The target is a BON domain-containing protein from an Armatimonadota bacterium, possibly a single domain of it: MGDERAELADQIERAIANKLRMWAIHVEVTDETVVLQGGVRTSQEYHQAMEVAHELAGKRGVIAEIIVRQEPTTHE

The starting design is a 92-residue minibinder: SPSYFTINLRAEDPNGEPASYSLAFPKKFLSEEIQKEIKKIGEKAAKEFKAEIAKNAGGKKSISEIAREILLKILKIIKAYALAYRLKKLLQ

The predicted pose of the binder on its target:
């Protein structure tokens, strides 16, 4: 029972990493929140991370502590 | 439009570095009227954030801790609205 929040945090963290193709966001889950911490390269990546977290958060609020570096993507 | 609304807290530290923190919550658990009220609460929270940062200059709390405390208080308010909305729908 107590491991369910850790499993959800791992799930969200992996889903964000897969979507962004980088491991840049750490996820913590509490009873009421999903907390995202880290940095991304663009506003599009920020919105993608928020959307993934929101899709998996259920009734939890998503709190984002994410720096957007405003760098162009190097992938094409 | 996104399926969630956001509240953003923005400030600069004394070195001019930007600090930005967001809370997102699903729109489906709230009426549009309540979403407008929460937007106003978010605007007041942005002022509180800047005031708390100034008050805590050289203090024990980081900017991220101040932001998280404010956003958690707002989240409690949002969840109270969501519960009330659900109960109202059930009683109709």
């Amino acid at each position: 029972m107590g491991d369910e929040r850790a499993e959800l945090a791992d799930q969200i963290e992996r889903a964000i990493a897969n979507k962004l193709r980088m491991w840049a966001i750490h996820v913590e889950v509490t009873d009421e929140t999903v907390v995202l911490q880290g940095g991304v390269r663009t506003s599009q990546e920020y919105h993608q991370a928020m959307e993934v977290a929101h899709e998996l958060a259920g009734k939890r609020g998503v709190i984002a502590e994410i720096i957007v570096r405003q760098e162009p993507t190097t992938h094409e | 439009s996104p399926s969630y609304f956001t509240i953003n807290l923005r400030a600069e530290d004394p070195n001019g570095e930007p600090a930005s923190y967001s809370l997102a919550f699903p729109k489906k658990f709230l009426s549009e009227e309540i979403q407008k009220e929460i937007k106003k609460i978010g605007e007041k929270a942005a002022k509180e954030f800047k005031a708390e940062i100034a008050k805590n200059a050289g203090g024990k709390k980081s900017i991220s801790e101040i932001a998280r405390e404010i956003l958690l208080k707002i989240l409690k308010i949002i969840k109270a609205y969501a519960l009330a909305y659900r109960l109202k729908k059930l009683l109709q």

The binder's second strand pairs with a target strand through backbone hydrogen bonds to Val62 and Ala64. On one side, the binder's N-terminal region meets a target helix bearing Tyr46, Glu51 and His54. On the other, its second helix covers the target's Glu32, Gly61, Ile63 and Glu65, and approaches Lys59.

All structures and binding outcomes here come from computation, not experiment. Each step makes one or more substitutions in the template, the best design up to that point.

## Step 1: Phe25Val/Arg86Ser

Binder Phe25, in the second strand, grazes target Lys59 and Gly61, while Arg86, in the second helix, lies near the like charge of Lys59. Modeling places the double variant below the template.

Val25 only brushes target His54 and Ser86 makes no lasting contact, although binder Arg68 gains contacts with target Glu28 and Val35. Losing the aromatic ring may cost more than removing the repulsion saves.

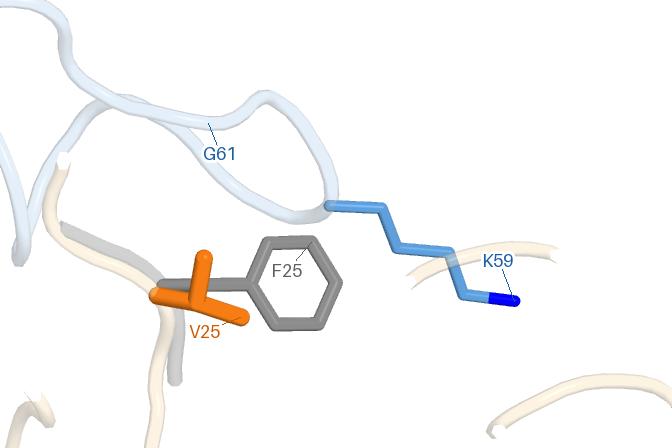
Phe25Val beside target Lys59 and Gly61, with the old side chain in gray, the new one in orange and target residues in blue. Only one of the repeated predictions is pictured each time, with dashes for its possible hydrogen bonds; only those that persist from model to model count as bonds in the text.

## Step 2: Ser22Val

Binder Ser22 hydrogen-bonds to target Tyr46 and pairs through its backbone with target Ala64. The predicted effect of Ser22Val on target engagement is an improvement.

Val22 gives up the bond to Tyr46 but keeps the backbone pairing, and binder Ser64 gains a hydrogen bond to target Glu65. Valine favors strand geometry and may steady the paired edge. This variant becomes the template.

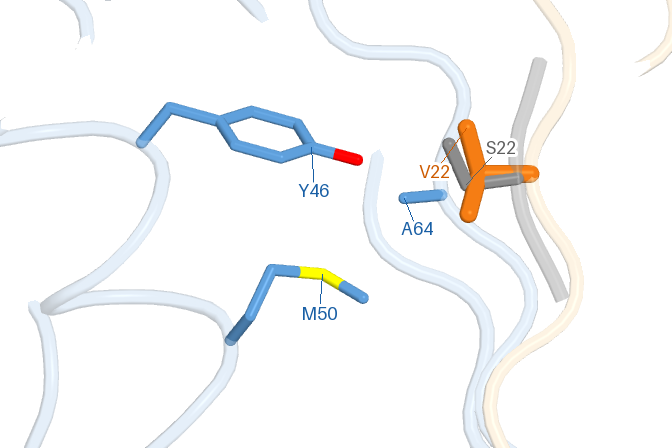
Ser22Val with target Tyr46, Met50 and Ala64.

## Step 3: Tyr4Ser

Binder Tyr4, in the first strand, lies against Met50 and His54 of the target helix. Computed against the template, Tyr4Ser is strongly negative for binding.

Ser4 hardly reaches His54 and loses Met50. It is probably too short to cover the helix face.

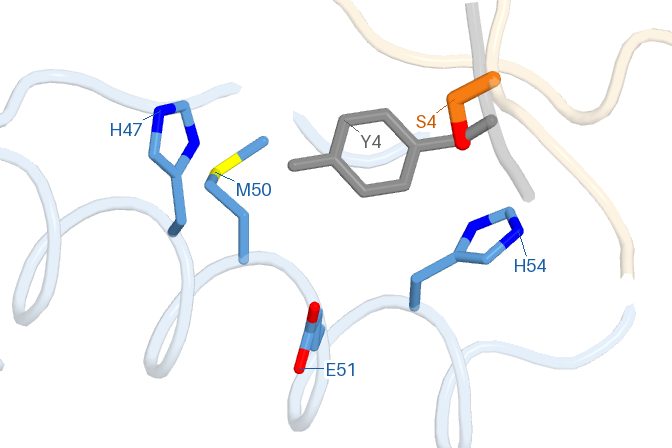
Tyr4Ser with target His47, Met50, Glu51 and His54.

## Step 4: Tyr4Thr

Threonine next replaces the same binder tyrosine, which rests on target Met50 and His54. When Tyr4Thr is modeled, the complex is greatly destabilized.

Thr4 packs against His54 but not Met50, and binder Ser3 loses its hydrogen bond to His54. One extra methyl group apparently cannot supply the reach of a ring.

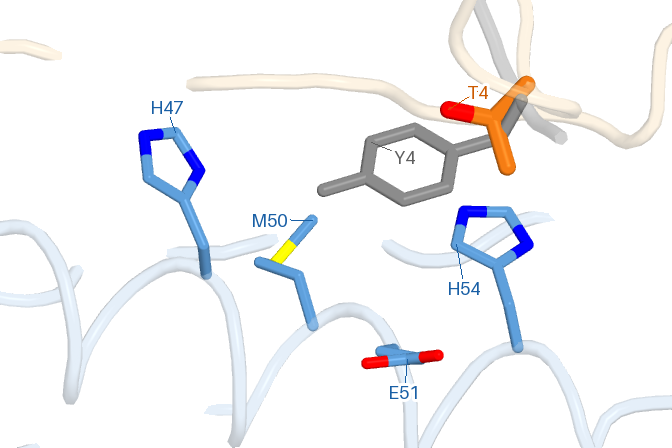
Tyr4Thr with target His47, Met50, Glu51 and His54.

## Step 5: Tyr4Met

This substitution puts a flexible, nonpolar chain in place of the binder ring that contacts target Met50 and His54. The prediction ranks Tyr4Met below the template.

Met4 retains only the His54 contact, and the bond from binder Ser3 again disappears. The loss is smaller than with serine or threonine, suggesting that length helps without fully replacing tyrosine.

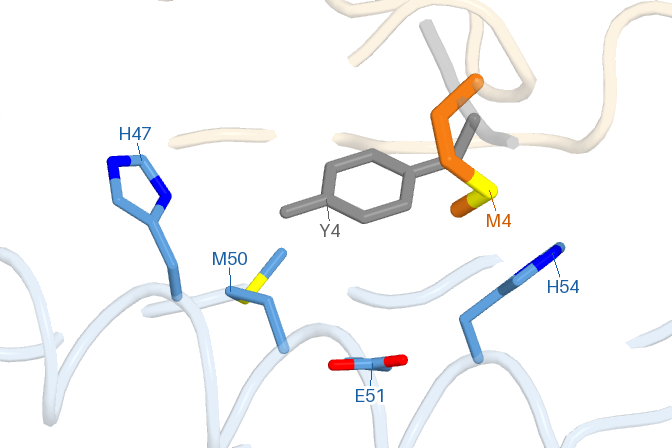
Tyr4Met with target His47, Met50, Glu51 and His54.

## Step 6: Tyr4Gln/Pro26Ser

Binder Tyr4 and Pro26, the latter in the second strand, both contact target His54, and Tyr4 also covers Met50. Predicted engagement is essentially unchanged by Tyr4Gln/Pro26Ser.

Gln4 both packs against His54 and hydrogen-bonds to it, while Ser26 makes only marginal contact there. A long polar side chain may offset lost packing, though the two effects cannot be separated. The template is retained.

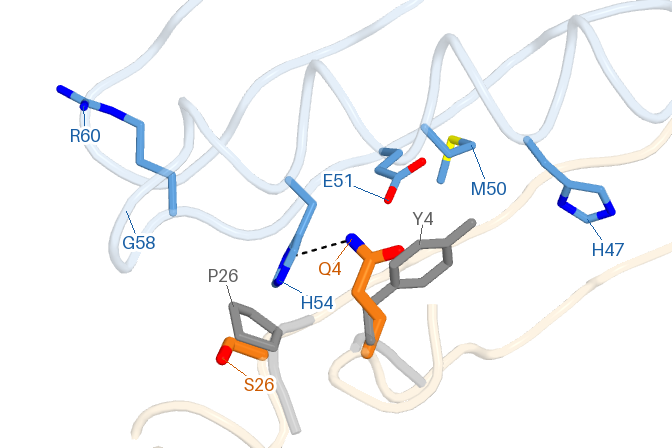
Tyr4Gln/Pro26Ser with target His47, Met50, Glu51, His54, Gly58 and Arg60.

## Step 7: Tyr21Val/Phe25Tyr

In the binder's second strand, Tyr21 rests on target Glu65, and Phe25 lightly contacts target Lys59 and Gly61. Relative to the template, this pair is computed to be positive for binding.

Val21 keeps the Glu65 contact, and Tyr25 settles onto Gly61, whose lack of a side chain leaves room for a ring. Binder Ser3 switches its hydrogen bond from target His54 to Glu51, Tyr4 gains one to target His47, and Leu71 leaves target Ile63. Either substitution could be responsible, and both are carried forward.

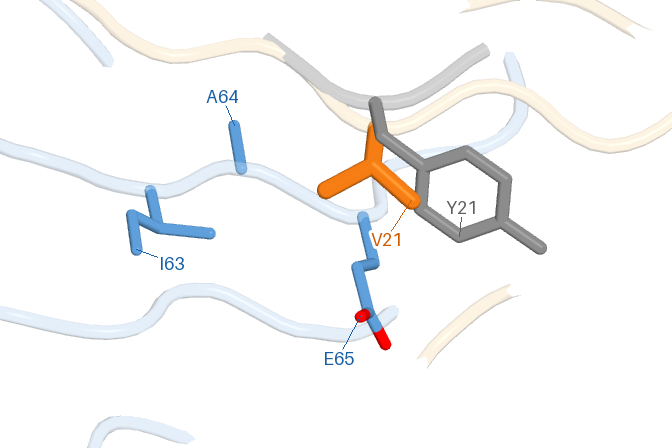
Tyr21Val with target Ile63, Ala64 and Glu65.

## Step 8: Ser64Ala

Binder Ser64, in the second helix, hydrogen-bonds to target Glu65. With Ser64Ala, the modeled complex is about as stable as before.

The alanine cannot form this bond and only skims Glu65, so the bond probably contributes little. Serine stays in the template.

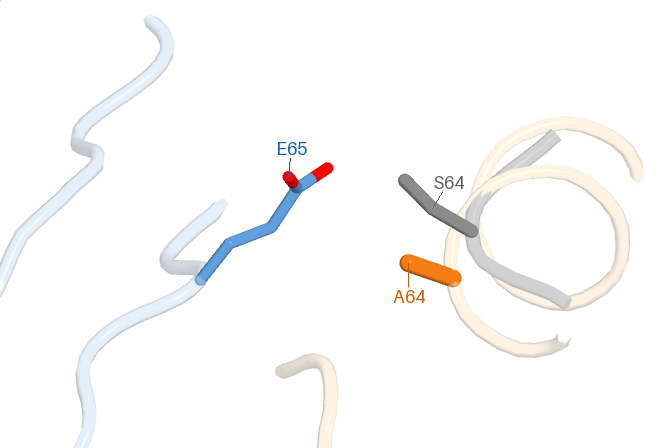
Binder Ser64Ala with target Glu65.

## Step 9: Tyr4Ser

In the current template, binder Tyr4 hydrogen-bonds to target His47 and lies across Met50, Glu51 and His54. Modeling Tyr4Ser in this setting puts it far below the template.

Ser4 hydrogen-bonds to His54, but the binder shifts position and Ser3 loses its bond to Glu51. Compared with the glutamine of step 6, this suggests that a bond to His54 is insufficient without accompanying packing.

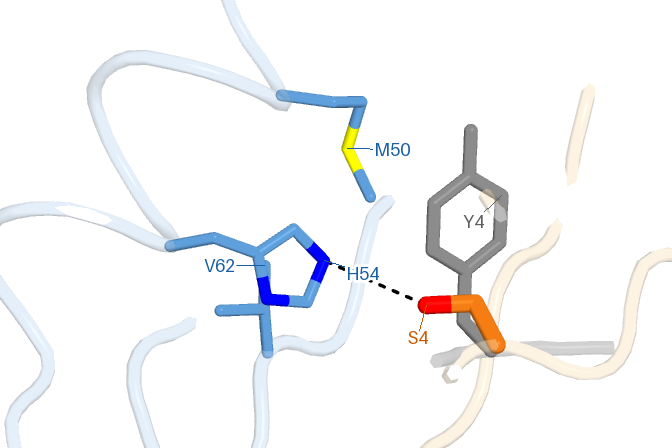
Tyr4Ser with target Met50, His54 and Val62, the old binder superimposed on the new pose.

## Step 10: Val22Phe/Ala24Phe

Binder Val22 and Ala24 make the backbone bonds to target Ala64 and Val62, and Ala24 also touches His54. The expected result of Val22Phe/Ala24Phe is a large loss of engagement.

The pairing survives, with Phe22 against target Tyr46 and Phe24 against Met50 and Val62. However, binder Tyr4 loses His47 and Met50, and Ser3 loses its bond to Glu51. The two rigid rings together may crowd the space beside the target helix.

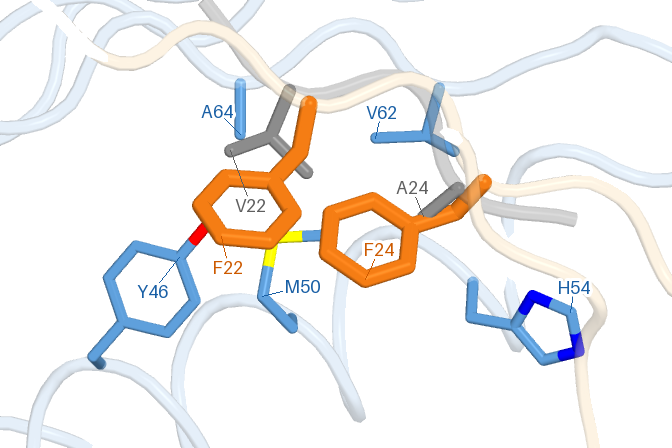
Val22Phe/Ala24Phe with target Tyr46, Met50, His54, Val62 and Ala64.

## Step 11: Tyr25Lys/Lys79Leu

Binder Tyr25 covers target Gly61. Lys79, in the binder's second helix, forms a salt bridge with target Glu32 and a hydrogen bond to the backbone of Lys59. The computed comparison with the template is strongly unfavorable for binding.

No reliable pose emerges, so new contacts cannot be assigned. Leucine cannot make either polar interaction, and Lys25 would bring positive charge near target Lys59 and Arg60. Either could contribute.

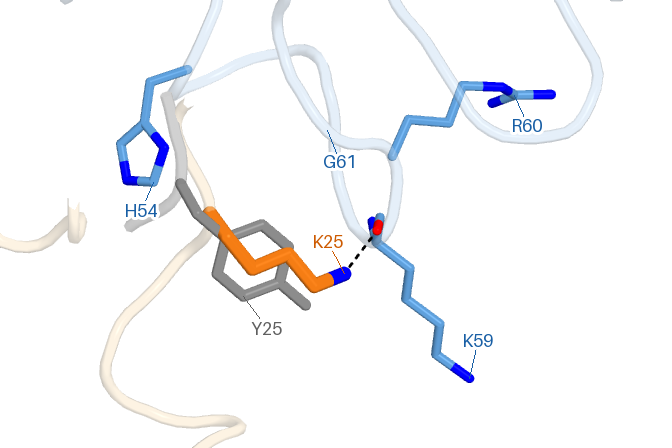
Tyr25Lys with target His54, Lys59, Arg60 and Gly61.

## Step 12: Ala24Lys/Tyr25Glu

Binder Ala24 touches target His54 and pairs with Val62, while its neighbor Tyr25 lies on Gly61. Modeling these two substitutions destabilizes the complex severely.

The binder's placement is again uncertain. Both charges would fall on the paired strand, where shedding their surrounding water is likely to be costly.

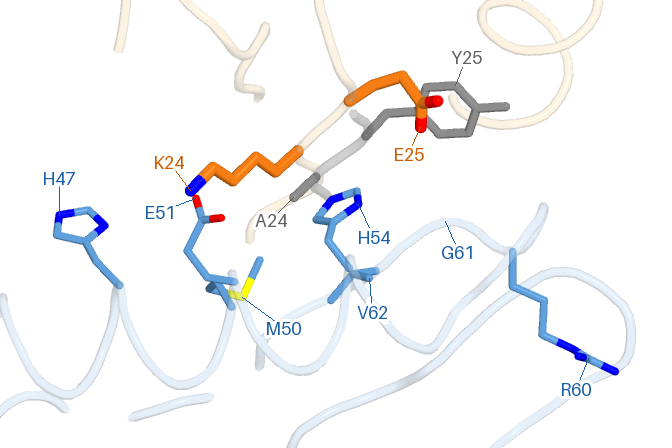
Ala24Lys/Tyr25Glu with target His47, Met50, Glu51, His54, Arg60, Gly61 and Val62.

## Step 13: Tyr25Val/Phe29Ser

Binder Tyr25 rests on target Gly61, and Phe29, in the following loop, just reaches target Gly58. Tyr25Val/Phe29Ser is predicted to fall below the template.

Val25 only grazes target His54 and Ser29 has no stable partner, though binder Leu71 regains target Ile63. As in step 1, the result fits a preference for a ring at position 25, but neither step isolates it.

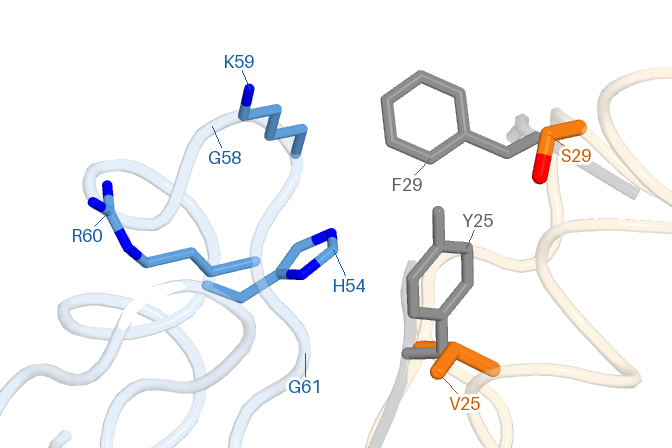
Tyr25Val/Phe29Ser with target His54, Gly58, Lys59, Arg60 and Gly61.

## Step 14: Leu23His

Binder Leu23, within the paired strand, makes only light contact with target Val62 and Ile63. For predicted engagement, Leu23His brings a large loss.

The model finds no dependable binding arrangement, which such light contacts do not explain. Leu23 may support the packing between the binder's own strand and helix, a role poorly suited to a polar ring.

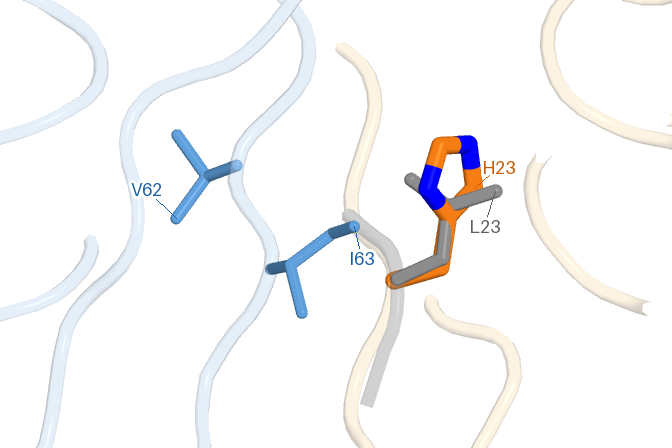
Leu23His with target Val62 and Ile63, the variant superimposed on the earlier design's pose.

## Step 15: Ser3Thr

Binder Ser3, in the N-terminal loop, hydrogen-bonds to target Glu51 through both its backbone and its side chain. By computation, Ser3Thr is negative for binding relative to the template.

Thr3 holds no consistent contact, and binder Tyr4 also loses its packing on Glu51. The hydroxyl remains, so the added branch probably disfavors the local geometry.

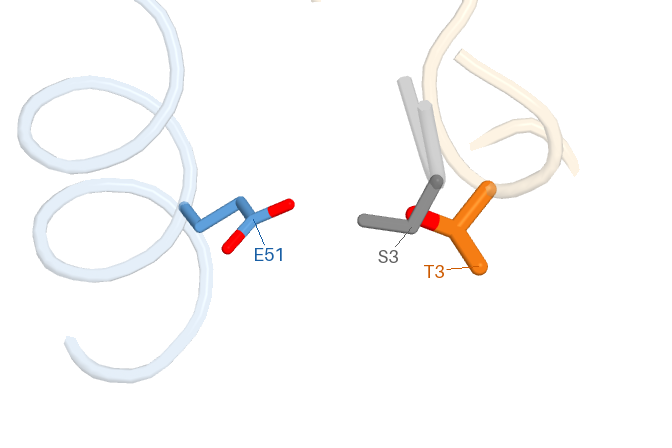
Ser3Thr with target Glu51.

## Step 16: Leu23Met/Leu75Asp

Binder Leu23 skims target Val62 and Ile63, while Leu75, in the second helix, packs against target Glu32 and Gly61. The complex modeled with Leu23Met/Leu75Asp is much less stable.

The binder adopts a different pose, with both new residues against target Glu65 and Asp75 close to its like charge. In the original pose, aspartate would replace nonpolar packing with a negative charge beside Glu32. That is a plausible cause, although Met23 may contribute.

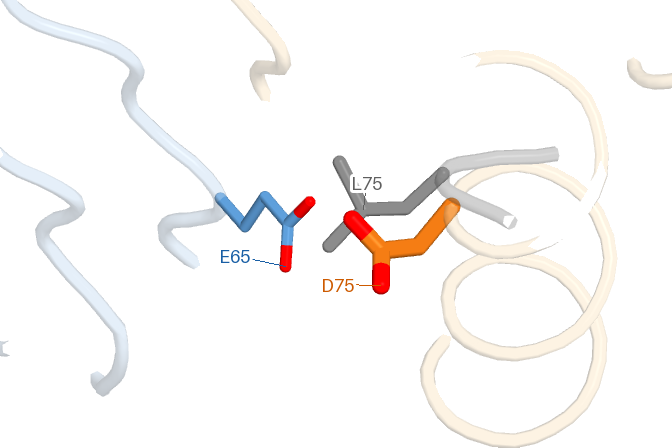
Leu75Asp with target Glu65, the old binder superimposed on the new pose.

## Step 17: Ala24Met/Tyr81Leu

Binder Ala24 contacts target His54 and pairs with Val62, whereas Tyr81, in the second helix, has no regular target contact. Modeling places Ala24Met/Tyr81Leu above the template.

Met24 keeps the backbone pairing and packs against target Met50, His54 and Val62. Binder Tyr4 gives up His47 and Met50, Ser3 returns from Glu51 to His54, and Lys79 adds packing on target Glu32. Flexible methionine plausibly fills the space between the target's helix and strand. Leu81 stays off the interface, but an indirect effect cannot be excluded. Both substitutions enter the template.

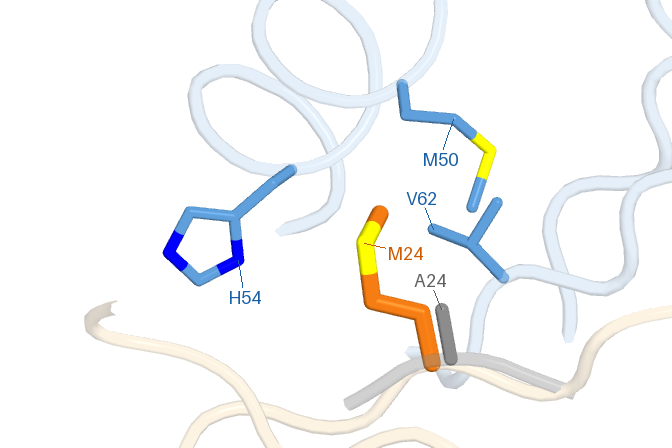
Ala24Met with target Met50, His54 and Val62.

## Step 18: Val21Ser

Binder Val21 lies against target Glu65. Val21Ser makes no clear difference to predicted engagement.

Ser21 only brushes target Ala64 and Glu65, while binder Leu71 recovers its contact with Ile63. Packing at position 21 appears dispensable or readily compensated. The template keeps valine.

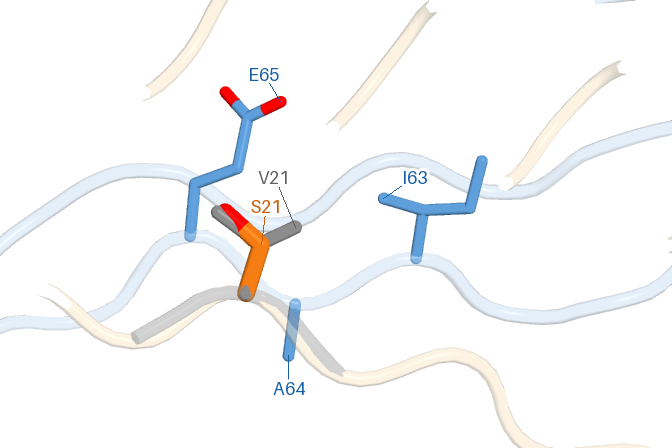
Val21Ser with target Ile63, Ala64 and Glu65.

## Step 19: Ser20Thr/Met24Tyr

Binder Ser20, in the second strand, grazes target Ala64 and Ile66, and Met24 sits among target Met50, His54 and Val62. Computed against the template, Ser20Thr/Met24Tyr is unfavorable for binding.

Thr20 remains peripheral. Tyr24 keeps methionine's contacts and adds a hydrogen bond to target Tyr46, and binder Leu71 regains Ile63. However, binder Ser3 and Pro26 both lose His54. As in step 10, a rigid ring at position 24 may displace neighboring contacts, though neither step tests it alone.

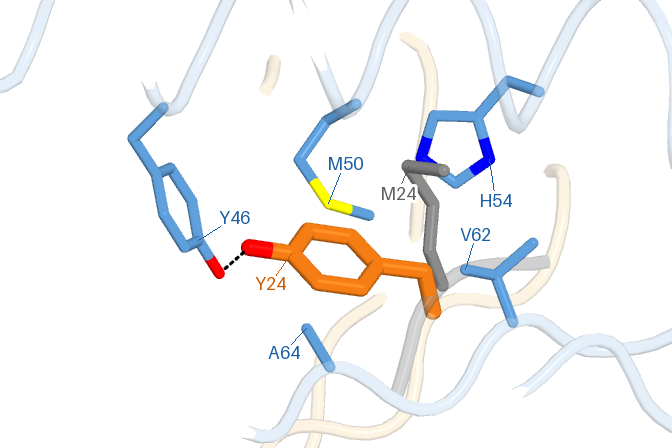
Met24Tyr with target Tyr46, Met50, His54, Val62 and Ala64.

## Final design and target preferences

The best design is that of step 17, carrying Tyr21Val/Ser22Val/Ala24Met/Phe25Tyr/Tyr81Leu: SPSYFTINLRAEDPNGEPASVVLMYPKKFLSEEIQKEIKKIGEKAAKEFKAEIAKNAGGKKSISEIAREILLKILKIIKALALAYRLKKLLQ

It is predicted to bind far better than the starting design, and its interface is modeled with confidence.

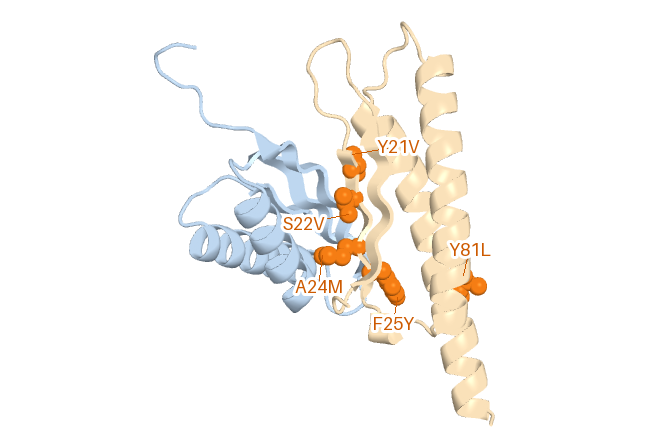
The final complex, with the target in pale blue, the binder in pale orange and side chains that differ from the start as orange spheres.

The predictions favor a binder strand paired with target Val62 and Ala64, with side chains fitted to the surface on either side. Toward the target helix, they favor valine at binder position 22 and a flexible, nonpolar methionine at 24, both against Met50. Target His54 is enclosed by binder Ser3, Tyr4, Met24 and Pro26. Position 3 prefers serine to threonine, and position 4 needs reach, best supplied by tyrosine or possibly glutamine.

On the other side, the favored designs place an aromatic residue at binder position 25 over target Gly61 and keep leucine at 23. In the binder helix, Leu72 covers target Ile63 and Leu75 covers Glu32 and Gly61, while Arg68 and Lys79 form salt bridges with target Glu65 and Glu32, respectively. Binder positions 21 and 64 tolerate smaller side chains.

The predictions disfavor short side chains at binder position 4 and histidine at 23. On the evidence of paired substitutions only, they also disfavor rings at 22 and 24, charges at 24 and 25, aspartate at 75, and removal of Lys79.